# Mutations in a minibinder modelled against an Immunity protein 30 domain-containing protein

The target was an Immunity protein 30 domain-containing protein from Pseudomonadota.

Target sequence: MKQGCLEDLLRVRQLGSPDDVAVFDGVLESLGSEVLSKGDLVDLLSVFIDRTRNEEVMYGLLHLIEASDINLVVSALMQAAPTMKIVASEWLDTFIYRLLNGDHSRGALIDHLTQSEGAPGGVEIVSRLAAMKDDASEKIRERVSFVLLKLS

Starting minibinder sequence: SEVERRLEEMRRLFREYEEVVPASGPLSPRGMAILRRLHELAEALEPADPFAPAFRRHYERMLRRFGRQ

The predicted pose of the binder on its target:
């Protein structure tokens, strides 16, 4: 990841002014042509905070991360989850919901959770999946139950 | 006003889009329709909303990601 990108994103992540948004968006554009490592994805996941002012722009960062190989994305999310639960818990749930929405990504989630049973990030994601069994969406409840069954 | 109506439509459609889009794999025809409408709304807002250029660039990046099927 290009030097200074993480620092710039962290500085402007409240997205409260057009100037801050322009900096954030410019960094996303710059990073869009890079091949990102797992460490880069973990660093980028640390930028999320709940209740940013221009959530649409923050979704740009989410999409930049999701453009990487799905196994790398899931691996990074599991590493970042213990920290994200504190400052970006709604974003952590958003990533999980989006992984559940596709057959391939749901399978990648199962594989990584199975391999990391007991690790803090895996424990956190399983705990959040258990809470999602009460989700309003029947499709989400069914997908979550399927994932949890595969882990037991 | 027209600007306010377009902003409200954009935010509503944005929520719908992000709730259904998968982390990986192809976007549904409904998802593509929403994404194209979001892009149109951002372009229409650009003269009046200082945040609209960033919204337009965001939707253009998504269109590039999903539009090459």
């Amino acid at each position: 990841m290009k030097q200074g990108c993480l620092e710039d994103l962290l500085r402007v992540r409240q997205l409260g002014s057009p100037d801050d948004v322009a900096v954030f968006d410019g960094v996303l554009e710059s990073l869009g042509s890079e091949v990102l490592s797992k460490g880069d994805l973990v660093d980028l996941l640390s930028v999320f905070i709940d209740r940013t002012r221009n959530e649409e722009v923050m979704y740009g960062l989410l999409h930049l991360i999701e453009a990487s190989d799905i196994n790398l994305v899931v691996s990074a999310l599991m590493q970042a989850a213990p920290t994200m639960k504190i400052v970006a818990s709604e974003w952590l749930d958003t990533f999980i919901y989006r992984l559940l929405n596709g057959d391939h990504s749901r399978g990648a989630l199962i594989d990584h959770l199975t391999q990391s049973e007991g690790a803090p990030g895996g424990v956190e994601i399983v705990s959040r999946l258990a809470a999602m069994k009460d989700d309003a969406s029947e499709k989400i409840r069914e997908r979550v139950s399927f994932v949890l069954l595969k882990l037991s | 006003s027209e600007v306010e109506r377009r902003l409200e439509e954009m935010r509503r459609l944005f929520r719908e889009y992000e709730e259904v889009v998968p982390a990986s794999g192809p976007l549904s025809p409904r998802g593509m329709a929403i994404l194209r409408r979001l892009h149109e709304l951002a372009e229409a807002l650009e003269p009046a909303d200082p945040f609209a250029p960033a919204f337009r660039r965001h939707y253009e990046r998504m269109l590039r990601r999903f539009g090459r099927q």

All structures and binding outcomes described here were computed, and no affinity measurement supports them.

## F14W

F14W, in the binder's first helix, was predicted to diminish binding sharply relative to the starting design. Phe14 had rested against target Glu56 and Tyr59, whereas the tryptophan candidate could not be placed reliably on the target. The larger indole ring may have been harder to accommodate, but this could not be checked without a dependable structure. The starting design remained the incumbent.

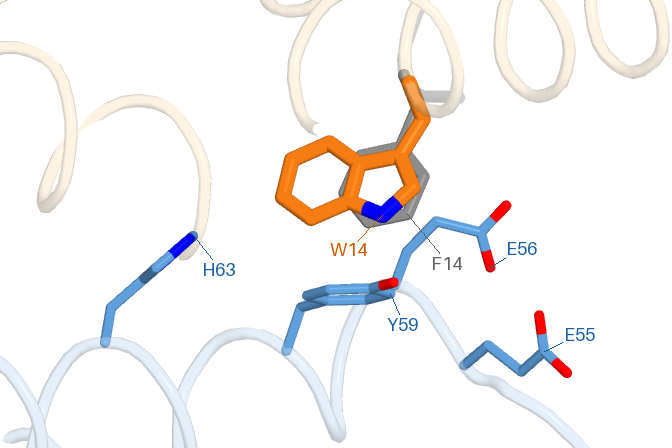
Close-up of F14W near target Glu55, Glu56, Tyr59 and His63, with the old side chain in gray, the new one in orange and target residues in blue. Throughout, dashed lines are the polar contacts of just the one model drawn; the text follows the consensus of the predictions, so the two can differ.

## A23R

Computed binding went down with the loop mutation A23R, and it was discarded. Binder Ala23 had formed a backbone-to-backbone hydrogen bond with target Arg98 and nestled against Arg98 and Leu99. The arginine candidate had no trustworthy bound arrangement. A long, positive side chain plausibly fitted poorly beside a leucine and another arginine.

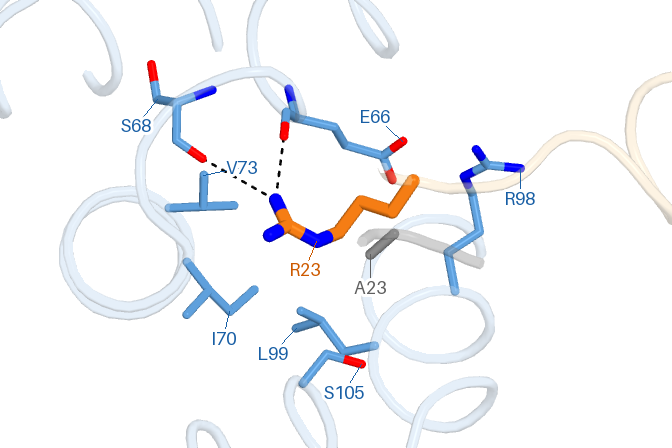
The A23R mutation among target Glu66, Ile70, Arg98, Leu99 and neighboring residues.

## F51Y

F51Y, in the third helix, outperformed the starting design in silico and became the incumbent. Binder Tyr51 lay against target Ser17, Pro18, Val21 and Asn54, just as Phe51 had. Tyrosine keeps the aromatic ring and adds a hydroxyl, which may suit this partly polar patch. No new hydrogen bond appeared, however, so the contacts did not explain the gain.

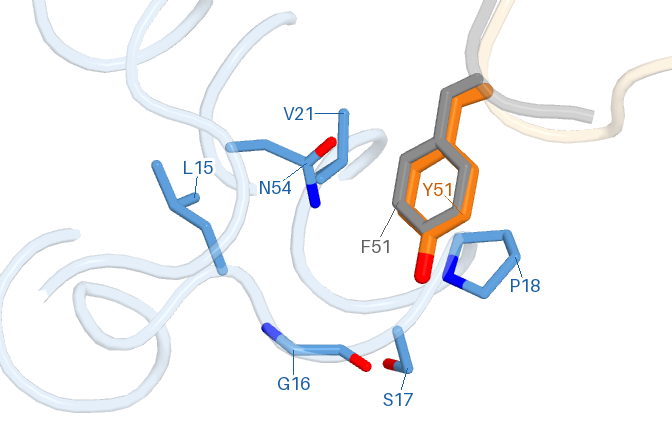
Position 51 before and after F51Y, with target Ser17, Pro18, Val21 and Asn54 among the residues drawn.

## P22Y

The loop mutation P22Y was computed to be strongly unfavorable and was not retained. Binder Pro22 had only grazed target Glu66 and Arg98, yet its replacement left the modelled complex uncertain. Because proline restricts the backbone, its value may have lain in shaping the loop that presented binder Ala23 to the target.

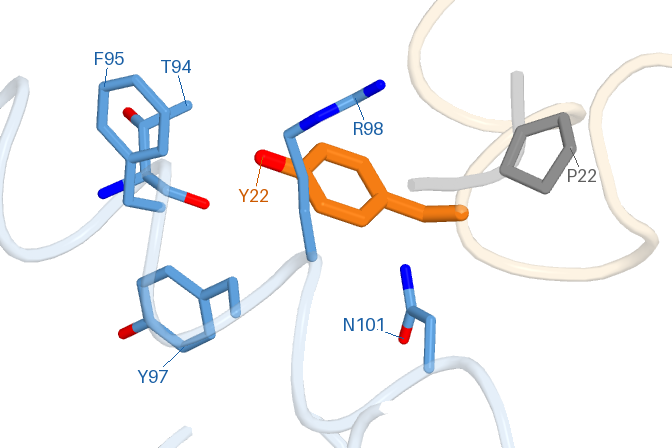
P22Y laid onto the earlier design's pose, near target Thr94, Phe95, Tyr97, Arg98 and Asn101.

## P22K/R65Q

The P22K/R65Q candidate underperformed the incumbent in silico. Binder Lys22 reached a different patch from proline, lying against target Tyr97 and Ile140 and forming a salt bridge with Asp135, while binder Ala23 gained a backbone hydrogen bond to target Arg143. In the third helix, Arg65 had brushed target His63 and Glu66, and Gln65 brushed only His63.

Meanwhile, binder Glu18 lost its hydrogen bond and packing with target His63 and its backbone hydrogen bond to Arg98. The binder appeared to have shifted, exchanging established contacts for less useful ones. The decline could not be assigned to either mutation alone, and both were dropped.

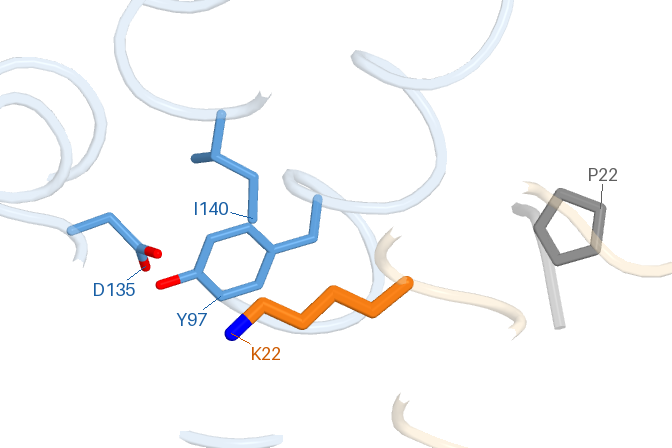
P22K with target Tyr97, Asp135 and Ile140, the old binder laid onto the new pose.

## V21I

V21I, in the binder's loop, left computed binding essentially unchanged. Ile21 preserved the backbone hydrogen bond from Val21 to target Arg98 and, being slightly longer, also reached target His63. Binder Ser24 additionally met target Ile70. These extra contacts brought no clear advantage, so the incumbent stayed.

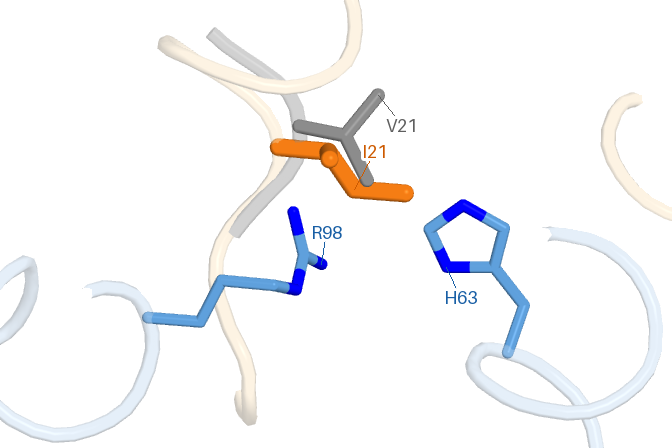
The V21I mutation beside target His63 and Arg98.

## V21N

V21N also performed about as well as the incumbent in silico and was not adopted. The backbone hydrogen bond at binder position 21 switched from target Arg98 to Asn101. Packing was lost between binder Glu18 and target His63, and between binder Tyr51 and target Asn54. Since valine, isoleucine and polar asparagine fared alike, this side chain probably contributed little.

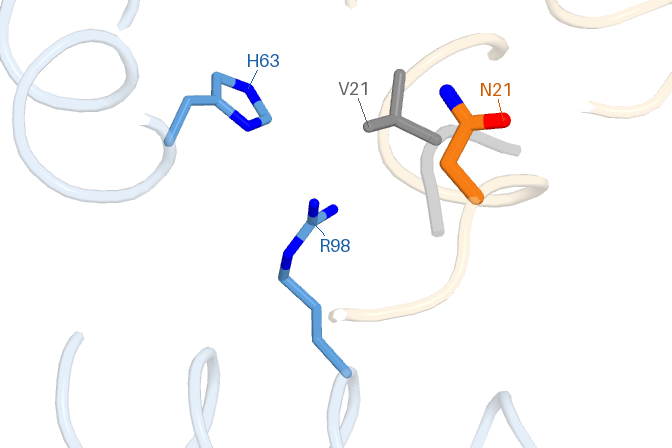
The V21N mutation beside target His63 and Arg98.

## R65N

R65N was predicted to diminish binding and was set aside. Binder Arg65 had made light contact with target His63 and Glu66, whereas the shorter, neutral asparagine had no persistent partner. Binder Glu18 also lost its packing against target His63, binder Val21 its backbone hydrogen bond to target Arg98, and binder Phe55 its contact with target Glu56. A long, positive side chain near the acidic Glu66 may have helped seat the binder, a reading also compatible with the earlier candidate containing R65Q.

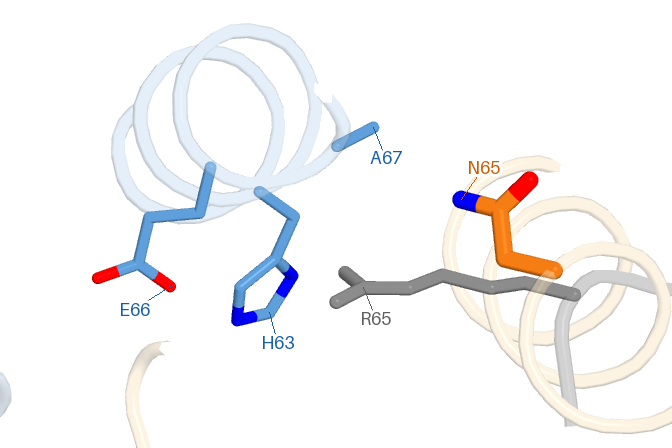
Close-up of R65N with target His63, Glu66 and Ala67.

## R61K

Computed binding went down steeply with R61K in the third helix, so arginine was kept. Binder Arg61 had formed salt bridges with target Asp25 and Glu29 and also lay against Glu29. Lys61 retained only the bridge to Glu29. Binder Ala54 lost contact with target Asp25, binder Glu18 lost its packing against target His63, and the backbone hydrogen bond of binder Val21 moved from target Arg98 to Asn101.

Positive charge alone was evidently insufficient. Arginine's broad guanidinium group can span neighboring carboxylates, which the compact amine of lysine probably could not do here.

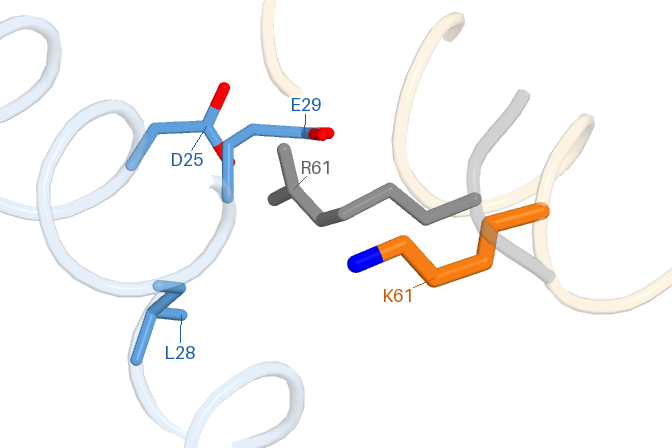
R61K shown with target Asp25, Leu28 and Glu29.

## H58Q

H58Q, also in the third helix, was predicted to boost binding substantially, and this candidate became the incumbent. Binder His58 had only skimmed target Asp25, Glu56, Tyr59, Gly60 and His63. Gln58 settled against Gly60 and hydrogen-bonded to the backbone of Glu56 and Gly60.

Glycine leaves the surface of a helix unusually accessible, and the flexible glutamine, whose amide both donates and accepts hydrogen bonds, seemed able to exploit that opening. The gain came despite the loss of binder Val21's backbone hydrogen bond to target Arg98 and binder Tyr51's contact with target Asn54.

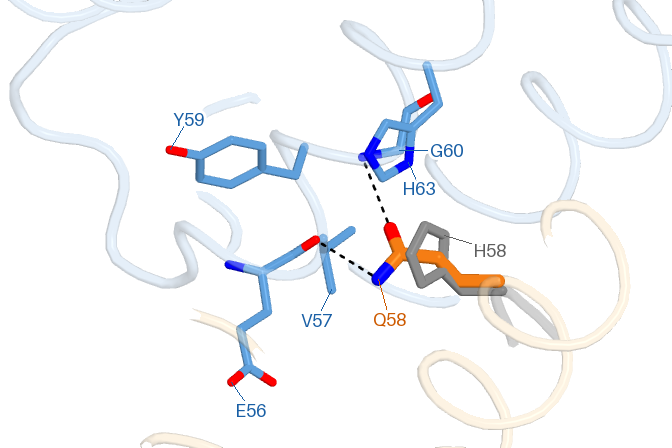
The H58Q mutation with target Glu56, Val57, Tyr59, Gly60 and His63.

## M10H/F55L

M10H/F55L was computed to be favorable, and both mutations joined F51Y and H58Q in the incumbent. In the binder's first helix, His10 was as marginal a neighbor of target Glu56 as Met10 had been. In the third helix, Leu55 covered target Glu56 and Val57, as had Phe55, suggesting that an aromatic ring was unnecessary there. The unchanged contacts offered no explanation for the improvement, and neither mutation was tested alone.

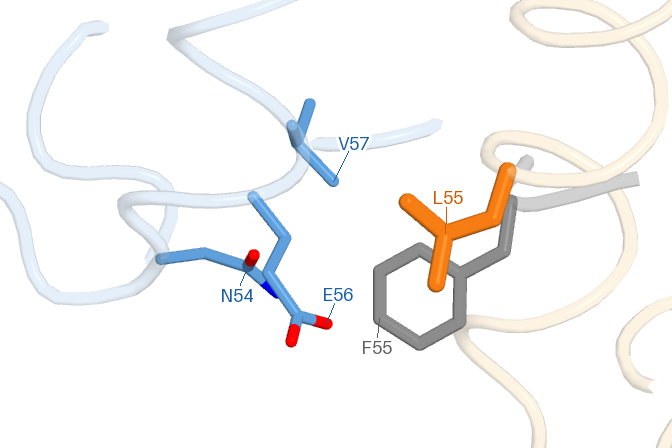
Close-up of F55L with target Asn54, Glu56 and Val57.

## E18F/L55A

Computed binding went down for E18F/L55A, and the pair was rejected. Binder Glu18, in the first helix, had lain against target Tyr59, hydrogen-bonded to His63 and formed a salt bridge with Arg98. Phe18 contacted Tyr59, Thr94 and Arg98 and kept a backbone hydrogen bond to Arg98, but could not reproduce the carboxylate's interactions. Binder Ala55 no longer reached target Glu56 or Val57.

The backbone hydrogen bond between binder Ala23 and target Arg98 also disappeared, along with binder Gln58's bond to the target Glu56 backbone and binder Pro22's contact with target Asn101. The lost charge pairing, the lost hydrophobic bulk or both could have been responsible.

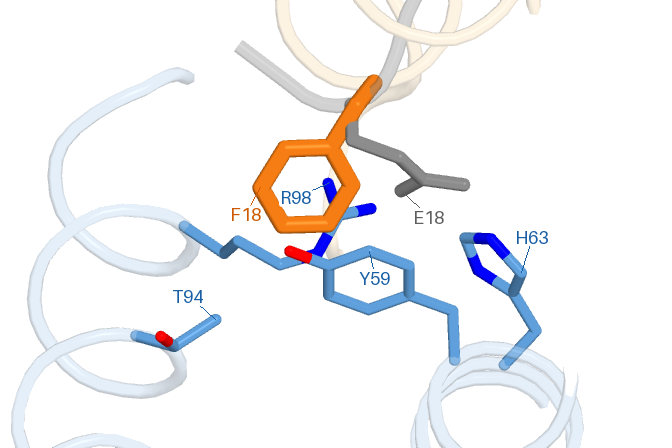
Close-up of E18F with target Tyr59, His63, Thr94 and Arg98.

## R30E

The charge reversal R30E, in the binder's second helix, was computed to be about neutral and was not carried forward. Neither arginine nor glutamate engaged the target consistently, which probably explained the tolerance. Elsewhere, binder Glu18 and Gln58 gained packing against target His63, while Gln58 lost its hydrogen bond to the target Gly60 backbone.

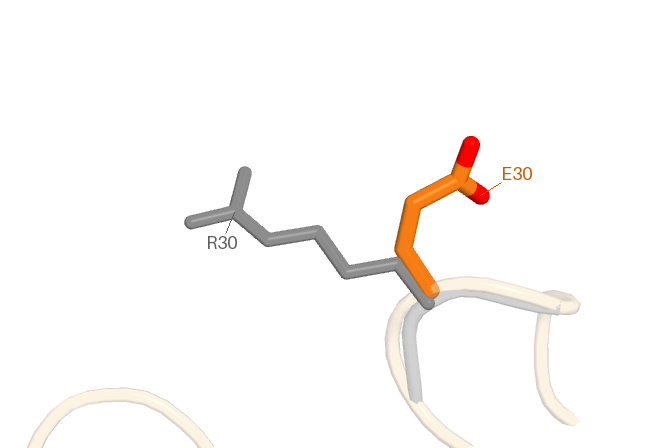
The R30E mutation, with no target residue close enough to be drawn.

## R57G

R57G, in the third helix, made no clear difference to predicted binding, and the incumbent was kept. Binder Arg57 had lain against target Asp25 and formed a salt bridge with it, whereas glycine scarcely reached it. Binder Ser24 gained a hydrogen bond to target His104, and binder Arg61 gained contact with target Leu28. Binder Pro22, Ala23 and Leu55 lost interactions with target Asn101, Arg98 and Val57, respectively. The salt bridge thus appeared dispensable, perhaps because binder Arg61 could also pair with Asp25.

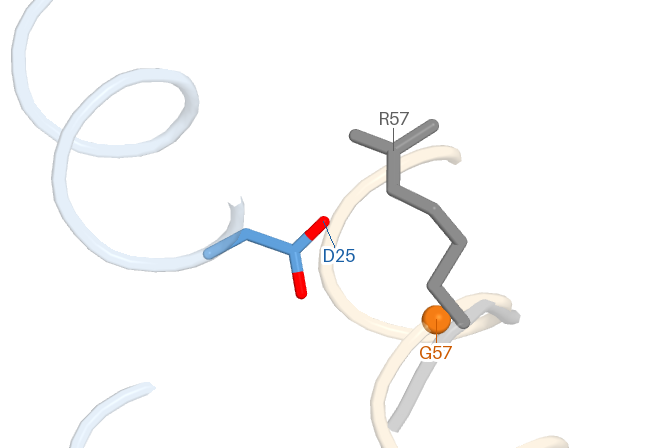
The R57G mutation beside target Asp25.

## Q58H

The reversion Q58H underperformed in silico, so glutamine stayed. In the incumbent, binder Gln58 hydrogen-bonded to the backbone of target Glu56 and Gly60 and also to His63. His58 rested against Gly60 and His63 without any of those bonds. Binder Glu18 and Val21 gained packing against target His63, but binder Pro22, Ala23 and Leu55 again lost interactions. Glutamine had now been favored in both directions of exchange, supporting the inference that its hydrogen bonds mattered more than simply filling the space.

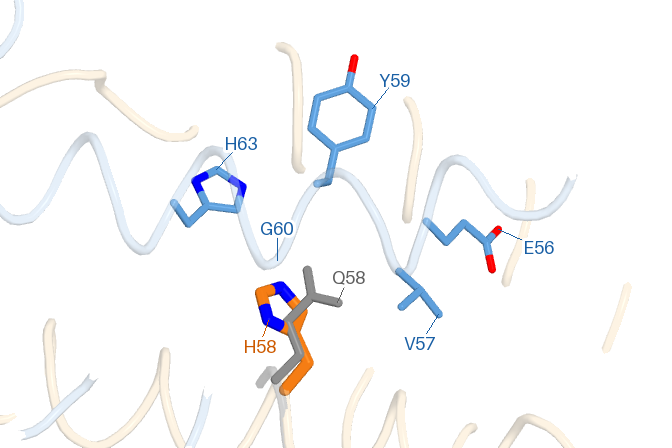
The Q58H mutation with target Glu56, Val57, Tyr59, Gly60 and His63.

## F14W/A23F

F14W/A23F was computed to be unfavorable and did not replace the incumbent. Binder Trp14 kept phenylalanine's contacts with target Glu56 and Tyr59 and added Glu55. Binder Phe23 extended beyond alanine's neighbors, target Glu66, Arg98 and Leu99, to Ile70, Val73, Phe95 and Ser105, but lost the backbone-to-backbone hydrogen bond with Arg98.

Binder Glu18 and Val21 gained packing against target His63, while binder Glu19 and Pro22 lost their interactions with target Asn101, and binder Ser24 lost contact with target Ile70. The phenyl ring may have displaced the loop, although F14W had been unfavorable alone in the starting design and could have contributed here too.

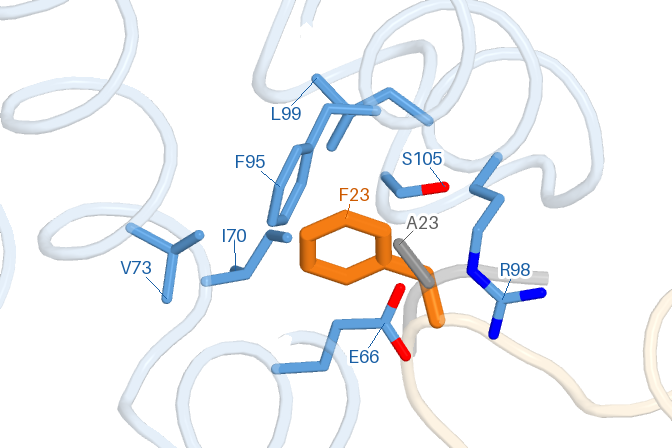
Close-up of A23F with target Glu66, Ile70, Val73, Phe95, Arg98, Leu99 and Ser105.

## Final design and target preferences

The best design carried M10H/F51Y/F55L/H58Q. It far outperformed the starting design in silico, and its interface was modelled with confidence.

Final minibinder sequence: SEVERRLEEHRRLFREYEEVVPASGPLSPRGMAILRRLHELAEALEPADPYAPALRRQYERMLRRFGRQ

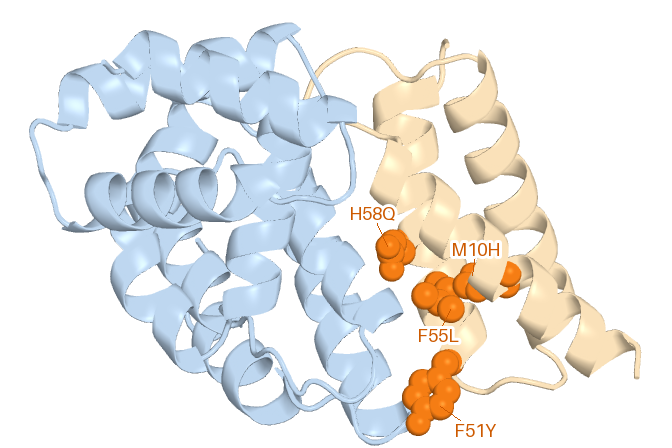
The whole final complex, with the target in pale blue, the binder in pale orange and the side chains that differ from the start as orange spheres.

The predictions favored a third helix with glutamine at binder position 58, hydrogen-bonding to the target backbone at Glu56 and Gly60, and arginine at 61, spanning target Asp25 and Glu29. They also favored tyrosine at 51 against target Pro18 and Val21, and arginine at 65 near target Glu66. The better designs kept a sizeable hydrophobic side chain at 55 against target Val57, although its effect was never isolated.

In the first helix and the loop, the predictions favored retaining binder Phe14 against target Tyr59, proline at 22, and a small alanine at 23 with its backbone bonded to target Arg98. Binder Glu18, paired with target His63 and Arg98, also appeared worth keeping, though it was changed only in combination. Binder positions 21, 30 and 57 tolerated the mutations tried.

The changes to avoid, by these predictions, were larger side chains at binder positions 14 and 23, loss of Pro22, histidine at 58, lysine at 61 and a short, neutral residue at 65. Added contact area offered no predicted benefit when it came at the expense of the established hydrogen bonds and salt bridges.